Q: The target is the Carboxypeptidase regulatory-like domain-containing protein from Planctomycetota bacterium.

Target sequence: MYILQNSNTSAKTRYWILLLISIIHLGCSGDDRGLAPVSGTIFFKGKPLADAAINFIPEDTTGRVAAGSSDKDGKYKLTSFQINDGAKIGKYAITIRAEEGGDSKLKPADALDFVRGKIITPLKYSRPETSGLTAEVARKNNVIDFQLSE

Starting binder: DKKEREYRKQAIEQIKDAYKSFKKNEIDEKQLVKFIRSLLYFLFGASLKSPKGKKAYKKKIKLFRKYSNNEIGIDDLVKKILKLLEKFD

Here is the predicted structure of the unmutated complex.
Amino acid sequence: MYILQNSNTSAKTRYWILLLISIIHLGCSGDDRGLAPVSGTIFFKGKPLADAAINFIPEDTTGRVAAGSSDKDGKYKLTSFQINDGAKIGKYAITIRAEEGGDSKLKPADALDFVRGKIITPLKYSRPETSGLTAEVARKNNVIDFQLSE
Amino acid sequence: DKKEREYRKQAIEQIKDAYKSFKKNEIDEKQLVKFIRSLLYFLFGASLKSPKGKKAYKKKIKLFRKYSNNEIGIDDLVKKILKLLEKFD
Repeated sequence: MYILQNSNTSAKTRYWILLLISIIHLGCSGDDRGLAPVSGTIFFKGKPLADAAINFIPEDTTGRVAAGSSDKDGKYKLTSFQINDGAKIGKYAITIRAEEGGDSKLKPADALDFVRGKIITPLKYSRPETSGLTAEVARKNNVIDFQLSE
Repeated sequence: DKKEREYRKQAIEQIKDAYKSFKKNEIDEKQLVKFIRSLLYFLFGASLKSPKGKKAYKKKIKLFRKYSNNEIGIDDLVKKILKLLEKFD
């Protein structure tokens, strides 16, 4: 029953393709540190807030701080272990702070020791215990926006 | 306290990992510096209550000033920030 070319060859080829797909799926799980992507937009006074530092502070003592910064359009992405890898699943208190002239080049105002300079975000958002901002990171693409008020 | 020490240990690891990514050209210098600054902004905000924390904050400001003035490069900035965080413990 060796009909050489048609049914046996096709079934054998499909078997190997299915096995390869299974191996690929197993390999993809090797980077799962309980991380999920986290991005969003920060607003203040109804406008995107550029160059803001954002930190996700885990409520669980075994958790990991995730950090990011907003771009010119107020958009941020979080990093926990490697740049833009997101945050661990869990609950977080959020801190957000921006200073005038918080550009990629550190301005001379940043070099002035105790000049708080132009901190443009309300100070309550600078500490996890006062910010009132929270988020939960779930196993999905998390898009989480923040509207700062004052 | 214990939470602050744990956060500093995590930040040391995060900065080392980000620096490795920079050396591999996976991220640029601007991304590396912004990430470090965001982490330190949280860490030192909590530490300003103590004399140790205030001293470390002043050293951080001086290091970033030197970097901004091209007095030190990125490799020296990273090295000295890591040393500063390690001395805290």

A: All structures and outcomes here are model predictions, so experiments might show different effects on binding.

Q: How does R37H/F42L fare? In the binder's second helix, R37 touches the target's L106, and F42 its N55, I57, V65 and P128.

A: It comes out behind the starting design in the prediction. The binder repositions, H37 meets the target's F114, and L42 loses P128. Reduced coverage may matter, but neither mutation is isolated.

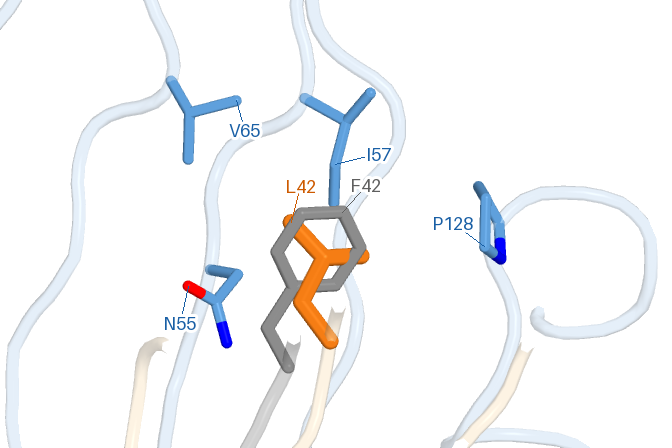
F42L beside target N55, I57, V65 and P128, with the old side chain gray, the new one orange and target residues blue. Dashes in these pictures mark polar contacts in a single prediction; the discussion ignores those that don't recur across predictions.

Q: And Q10W/F42M/F64L? Besides F42, this replaces first-helix Q10, which lies against the target's R64 and hydrogen-bonds to its G63 and V65 backbone, and third-helix F64, which grazes target L106.

A: The calculation disfavors it. In an altered pose, W10 covers target I57 and V65, M42 touches I57 and bonds through backbone to R127, and L64 has no steady partner. Losing glutamine's hydrogen bonds may contribute.

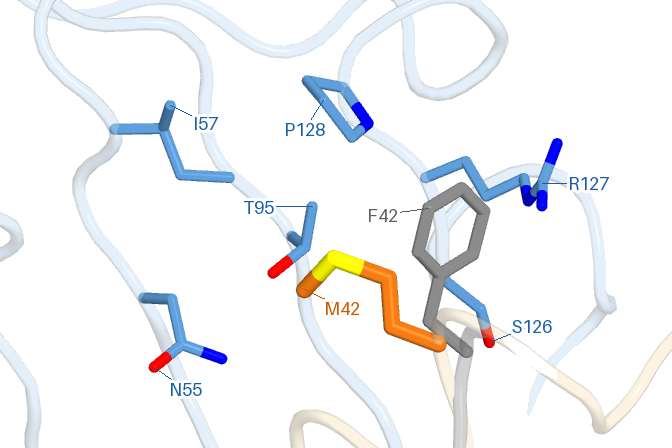
F42M near target N55, I57 and R127, with the old binder overlaid on the new pose.

Q: What about S38K/Y41D/F64S? Alongside F64, it changes second-helix S38, which has backbone hydrogen bonds with the target's N55 and G68, and Y41, which rests against its A53 and E99.

A: A large predicted loss, with no reliable placement of the binder. Lysine might crowd serine's site, and aspartate might repel target E99. The starting sequence remains the working design.

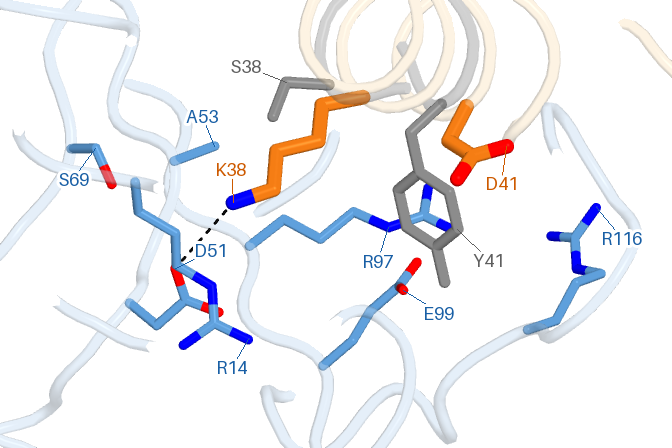
S38K/Y41D with target residues including D51, A53, S69, R97 and E99.

Q: What does D17N/G45A do? First-helix D17 only brushes the target's F81, and second-helix G45 its R127.

A: It comes out ahead in the prediction and becomes the working design. The binder resettles, N17 hydrogen-bonds to the target's F81 backbone and touches Q82, and A45 meets S126. An amide can donate a hydrogen bond where aspartate cannot, and alanine suits helices better than glycine, so either could help.

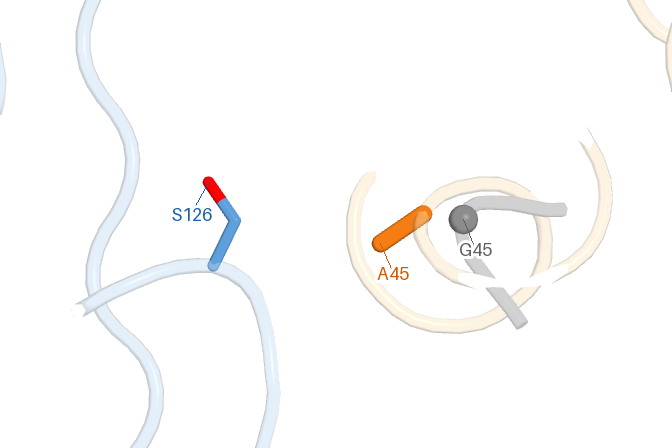
G45A beside target S126.

Q: And Q14M/F44H/I61F? First-helix Q14 hydrogen-bonds to the target's V65, T79 and S80 backbone, second-helix F44 has no steady contact, and third-helix I61 skims target R116.

A: This variant is superior by the score, and all three mutations carry forward. With the pose adjusted, M14 lies against target S80, F61 reaches F114 and V115, and H44 stays unengaged. Added hydrophobic contact plausibly outweighs the lost hydrogen bonds.

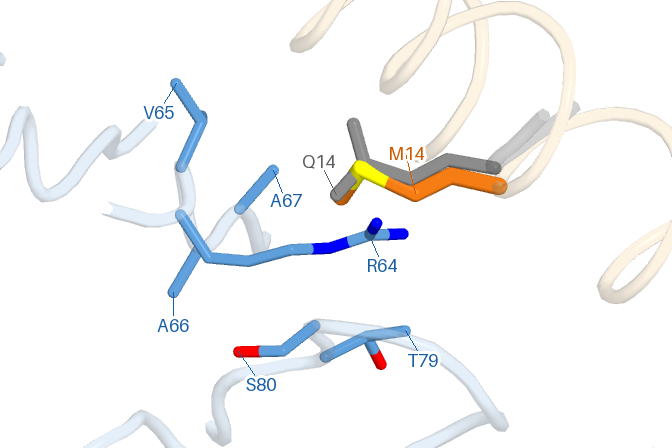
Q14M among target R64, V65, T79 and S80.

Q: How about K34R/A46V, in the second helix? K34 forms a salt bridge with the target's D51, while A46 has no regular partner.

A: It is predicted to bind more tightly and becomes the working design. R34 keeps the salt bridge and also lies against D51, while V46 grazes target I57. Arginine's broad charged group may fit better, though valine could contribute.

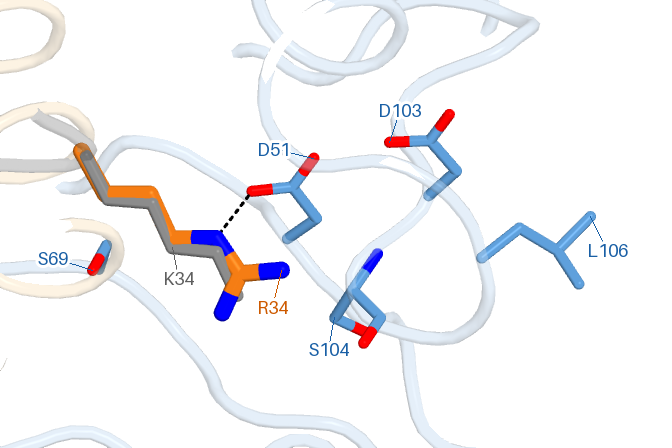
K34R with target D51, S69 and L106.

Q: What follows from L39F/F42M? Second-helix L39 touches the target's A67, and F42 now covers its N55, I57 and V65.

A: A predicted loss. F39 still meets A67, but M42 gives up I57. The binder's F35 also loses target A67, and its M14 loses V65, so the bulkier F39 may disturb neighboring packing.

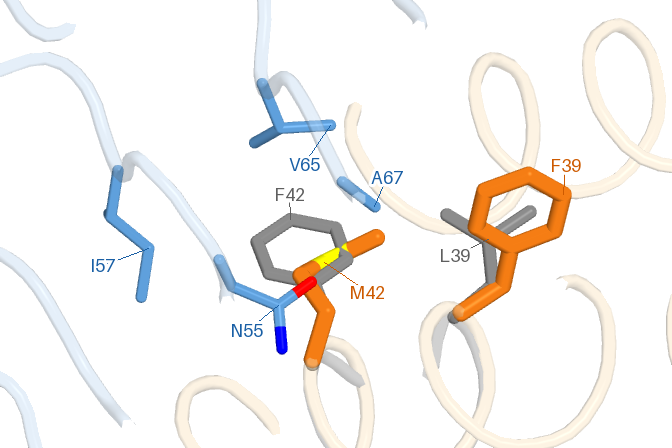
L39F/F42M with target N55, I57, V65 and A67.

Q: And K3F/F42G? First-helix K3 touches the target's T61, and F42 would lose its whole side chain.

A: The prediction is about level, so neither is kept. G42 scarcely reaches target N55, but F3 adds I57, and the binder's Y7 engages N55 and V65. These rings may substitute for the missing one.

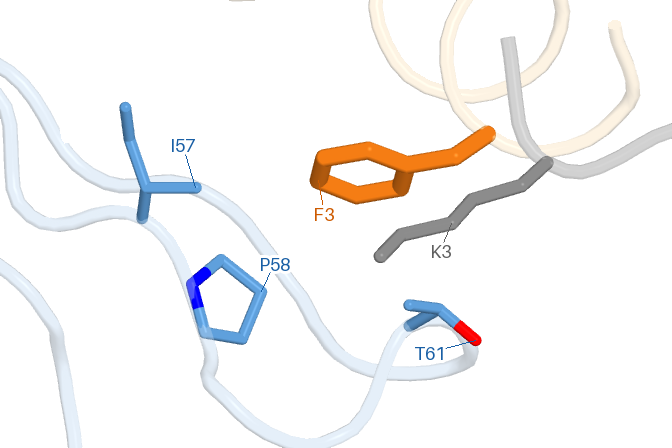
K3F near target I57, P58 and T61.

Q: What about S38T/F42G/R65A? Besides removing F42's ring, it alters S38, now also touching target A53, and third-helix R65, which brushes target D113 and V115.

A: Again the score hardly moves. T38 adds target A67 and a hydrogen bond to S69 but loses the one to G68, and A65 meets F114. Binder Y7 takes over N55, I57 and V65, apparently compensating for F42.

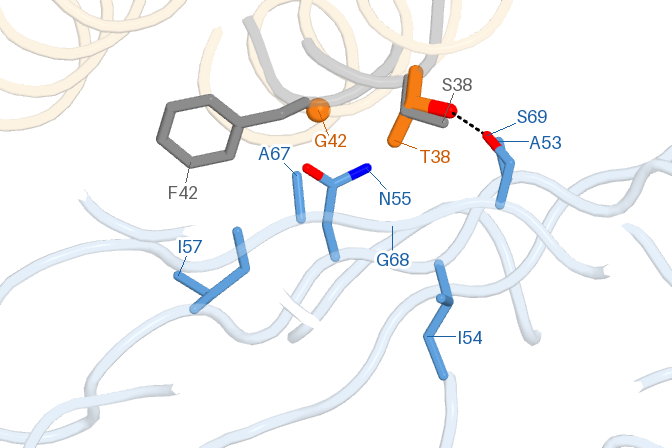
S38T/F42G with target A53, N55, I57, A67, G68 and S69.

Q: And S38T within Y7V/S38T/K62R? First-helix Y7 currently only skims the target's I57 and P58, and third-helix K62 has no lasting contact.

A: This is inferior by the score. T38 keeps serine's contacts and adds target A67 and S69, V7 grazes V65, and R62 finds no partner. The binder moves and its F61 loses target V115, but these contacts don't clearly explain the result.

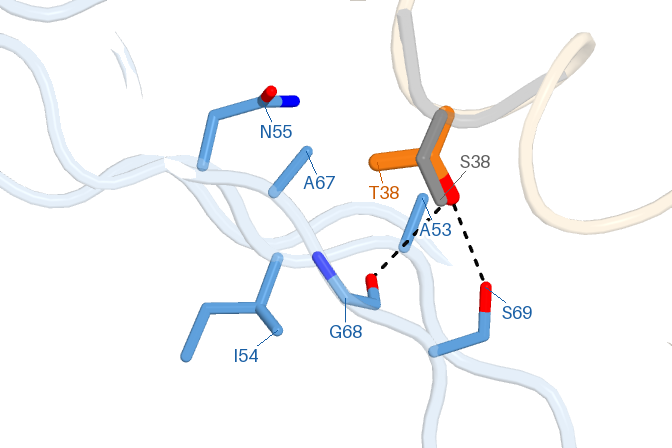
S38T among target A53, N55, A67, G68 and S69.

Q: How does Y7M/R37D/Y41F do? Y7 aside, R37 now has a salt bridge and a backbone hydrogen bond with the target's D51 and touches F114. Y41 contacts target A53 and R97 and hydrogen-bonds to E99.

A: It is predicted to bind more weakly. M7 meets target P58, and F41 loses E99 while spreading onto T95, I96 and S126. D37 keeps only F114. Placing a negative charge near target D51 is a likely cost.

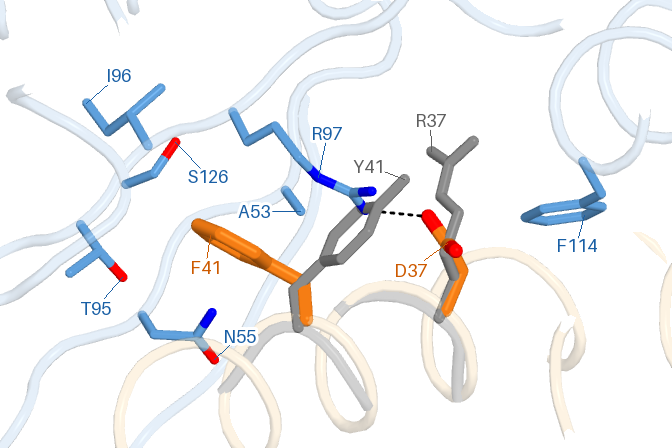
R37D/Y41F with target residues including A53, R97, F114 and S126.

Q: And F35W/Y41L? Second-helix F35 sits against the target's A67 and T79, and Y41 against its A53, R97 and E99.

A: The calculation strongly disfavors it. W35 retains only T79, and L41 trades all of tyrosine's partners for target F114. That site probably needs a flat ring, though tryptophan's bulk could also hurt.

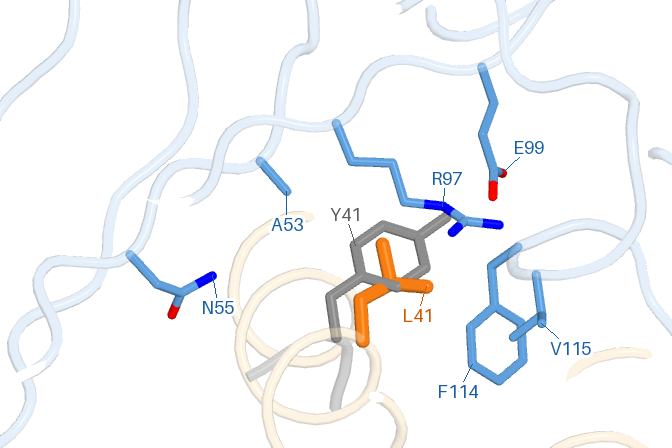
Y41L with target A53, R97, E99 and F114.

Q: What about S38T/Y41F/F64L? S38 and Y41 have the partners just described, and F64 now rests against the target's F114.

A: It roughly ties in the prediction and isn't kept. T38 again adds target A67 and S69, L64 disengages, and F41 holds A53 and R97 without the E99 bond. This suggests tyrosine's ring matters more than its hydroxyl.

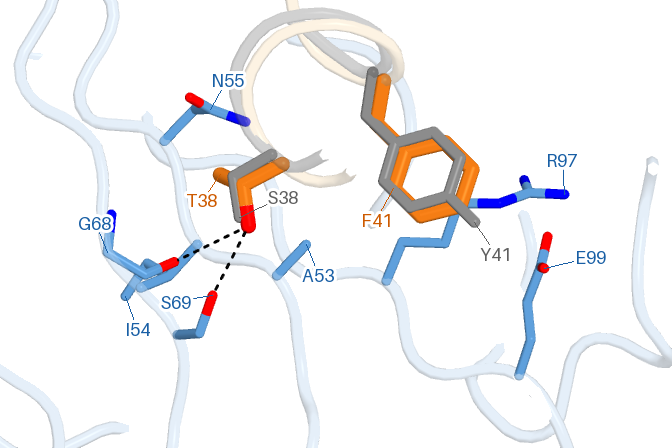
S38T/Y41F with target A53, N55, S69, R97 and E99.

Q: And K3Y/F42L, where K3 touches the target's T61 and F42 its N55, I57 and V65?

A: There is no clear predicted change. Y3 hydrogen-bonds to T61, and L42 loses I57, which binder Y7 picks up. Gains along the first helix may offset contacts lost with target F114 and V115.

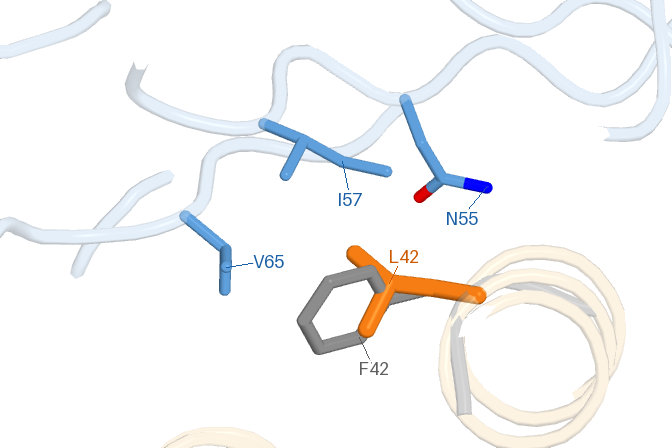
F42L beside target N55, I57 and V65.

Q: What happens with Y7W/Q10H? Y7 skims the target's I57 and P58, and Q10 touches its R64 and bonds to its G63 and V65 backbone.

A: The calculation rates it about equal. W7 has no steady partner, and H10 keeps only R64. Glutamine's hydrogen bonds therefore seem dispensable here.

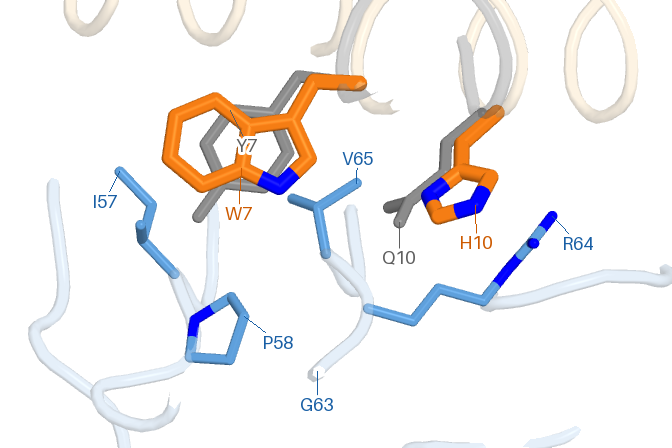
Y7W/Q10H with target I57, P58, G63, R64 and V65.

Q: And K3F/S21R/F42N? K3 touches the target's T61, first-helix S21 brushes its I83, and F42 covers its N55, I57 and V65.

A: It falls far behind in the prediction. The binder reorients, F3 moves to target I57 and V65, and R21 only grazes I83. N42 meets A53 and A67 and bonds to the I54 and G68 backbone, while binder Q10, M14 and N17 lose contacts. Since K3F/F42G was tolerated, asparagine's different bonding or the added arginine is probably responsible.

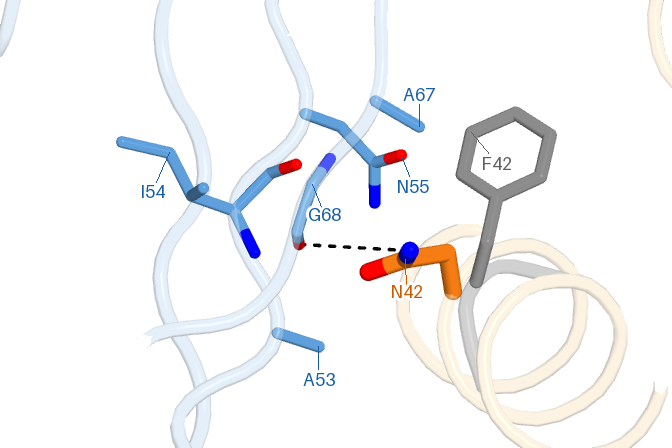
F42N near target A53, I54, N55, A67 and G68, with the old binder overlaid on the new pose.

Q: Which design is best overall?

A: The working design, carrying Q14M/D17N/K34R/F44H/G45A/A46V/I61F, is far superior to the start by the score and has a confidently predicted interface.

Its sequence: DKKEREYRKQAIEMIKNAYKSFKKNEIDEKQLVRFIRSLLYFLHAVSLKSPKGKKAYKKKFKLFRKYSNNEIGIDDLVKKILKLLEKFD

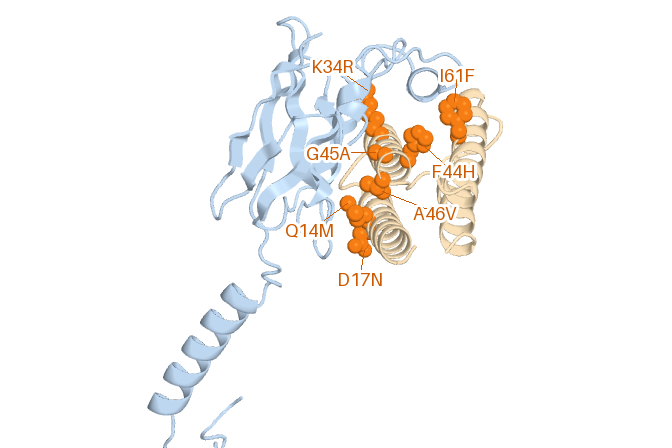
The whole final complex, with the target pale blue, the binder pale orange and side chains differing from the start as orange spheres.

Q: What does this target want from a binder?

A: Along the second helix, the predictions favor arginines at 34 and 37 facing target D51, a small hydroxyl residue at 38, and an aromatic ring at 41 over target A53 and R97. F35 and L39 suit target A67. F42 covers target N55, I57 and V65, although it seems replaceable when rings at binder 3 or 7 fill in.

On the flanks, they favor M14 by target V65 and S80, N17 bonding to the F81 backbone, and F61 against F114 and V115, each gained alongside other mutations. Binder Q10 and E13 flank target R64.

The predictions argue against acid at binder 37, losing the ring at 41, lysine at 38, larger side chains at 35 or 39, and asparagine at 42, though all appeared only in combinations.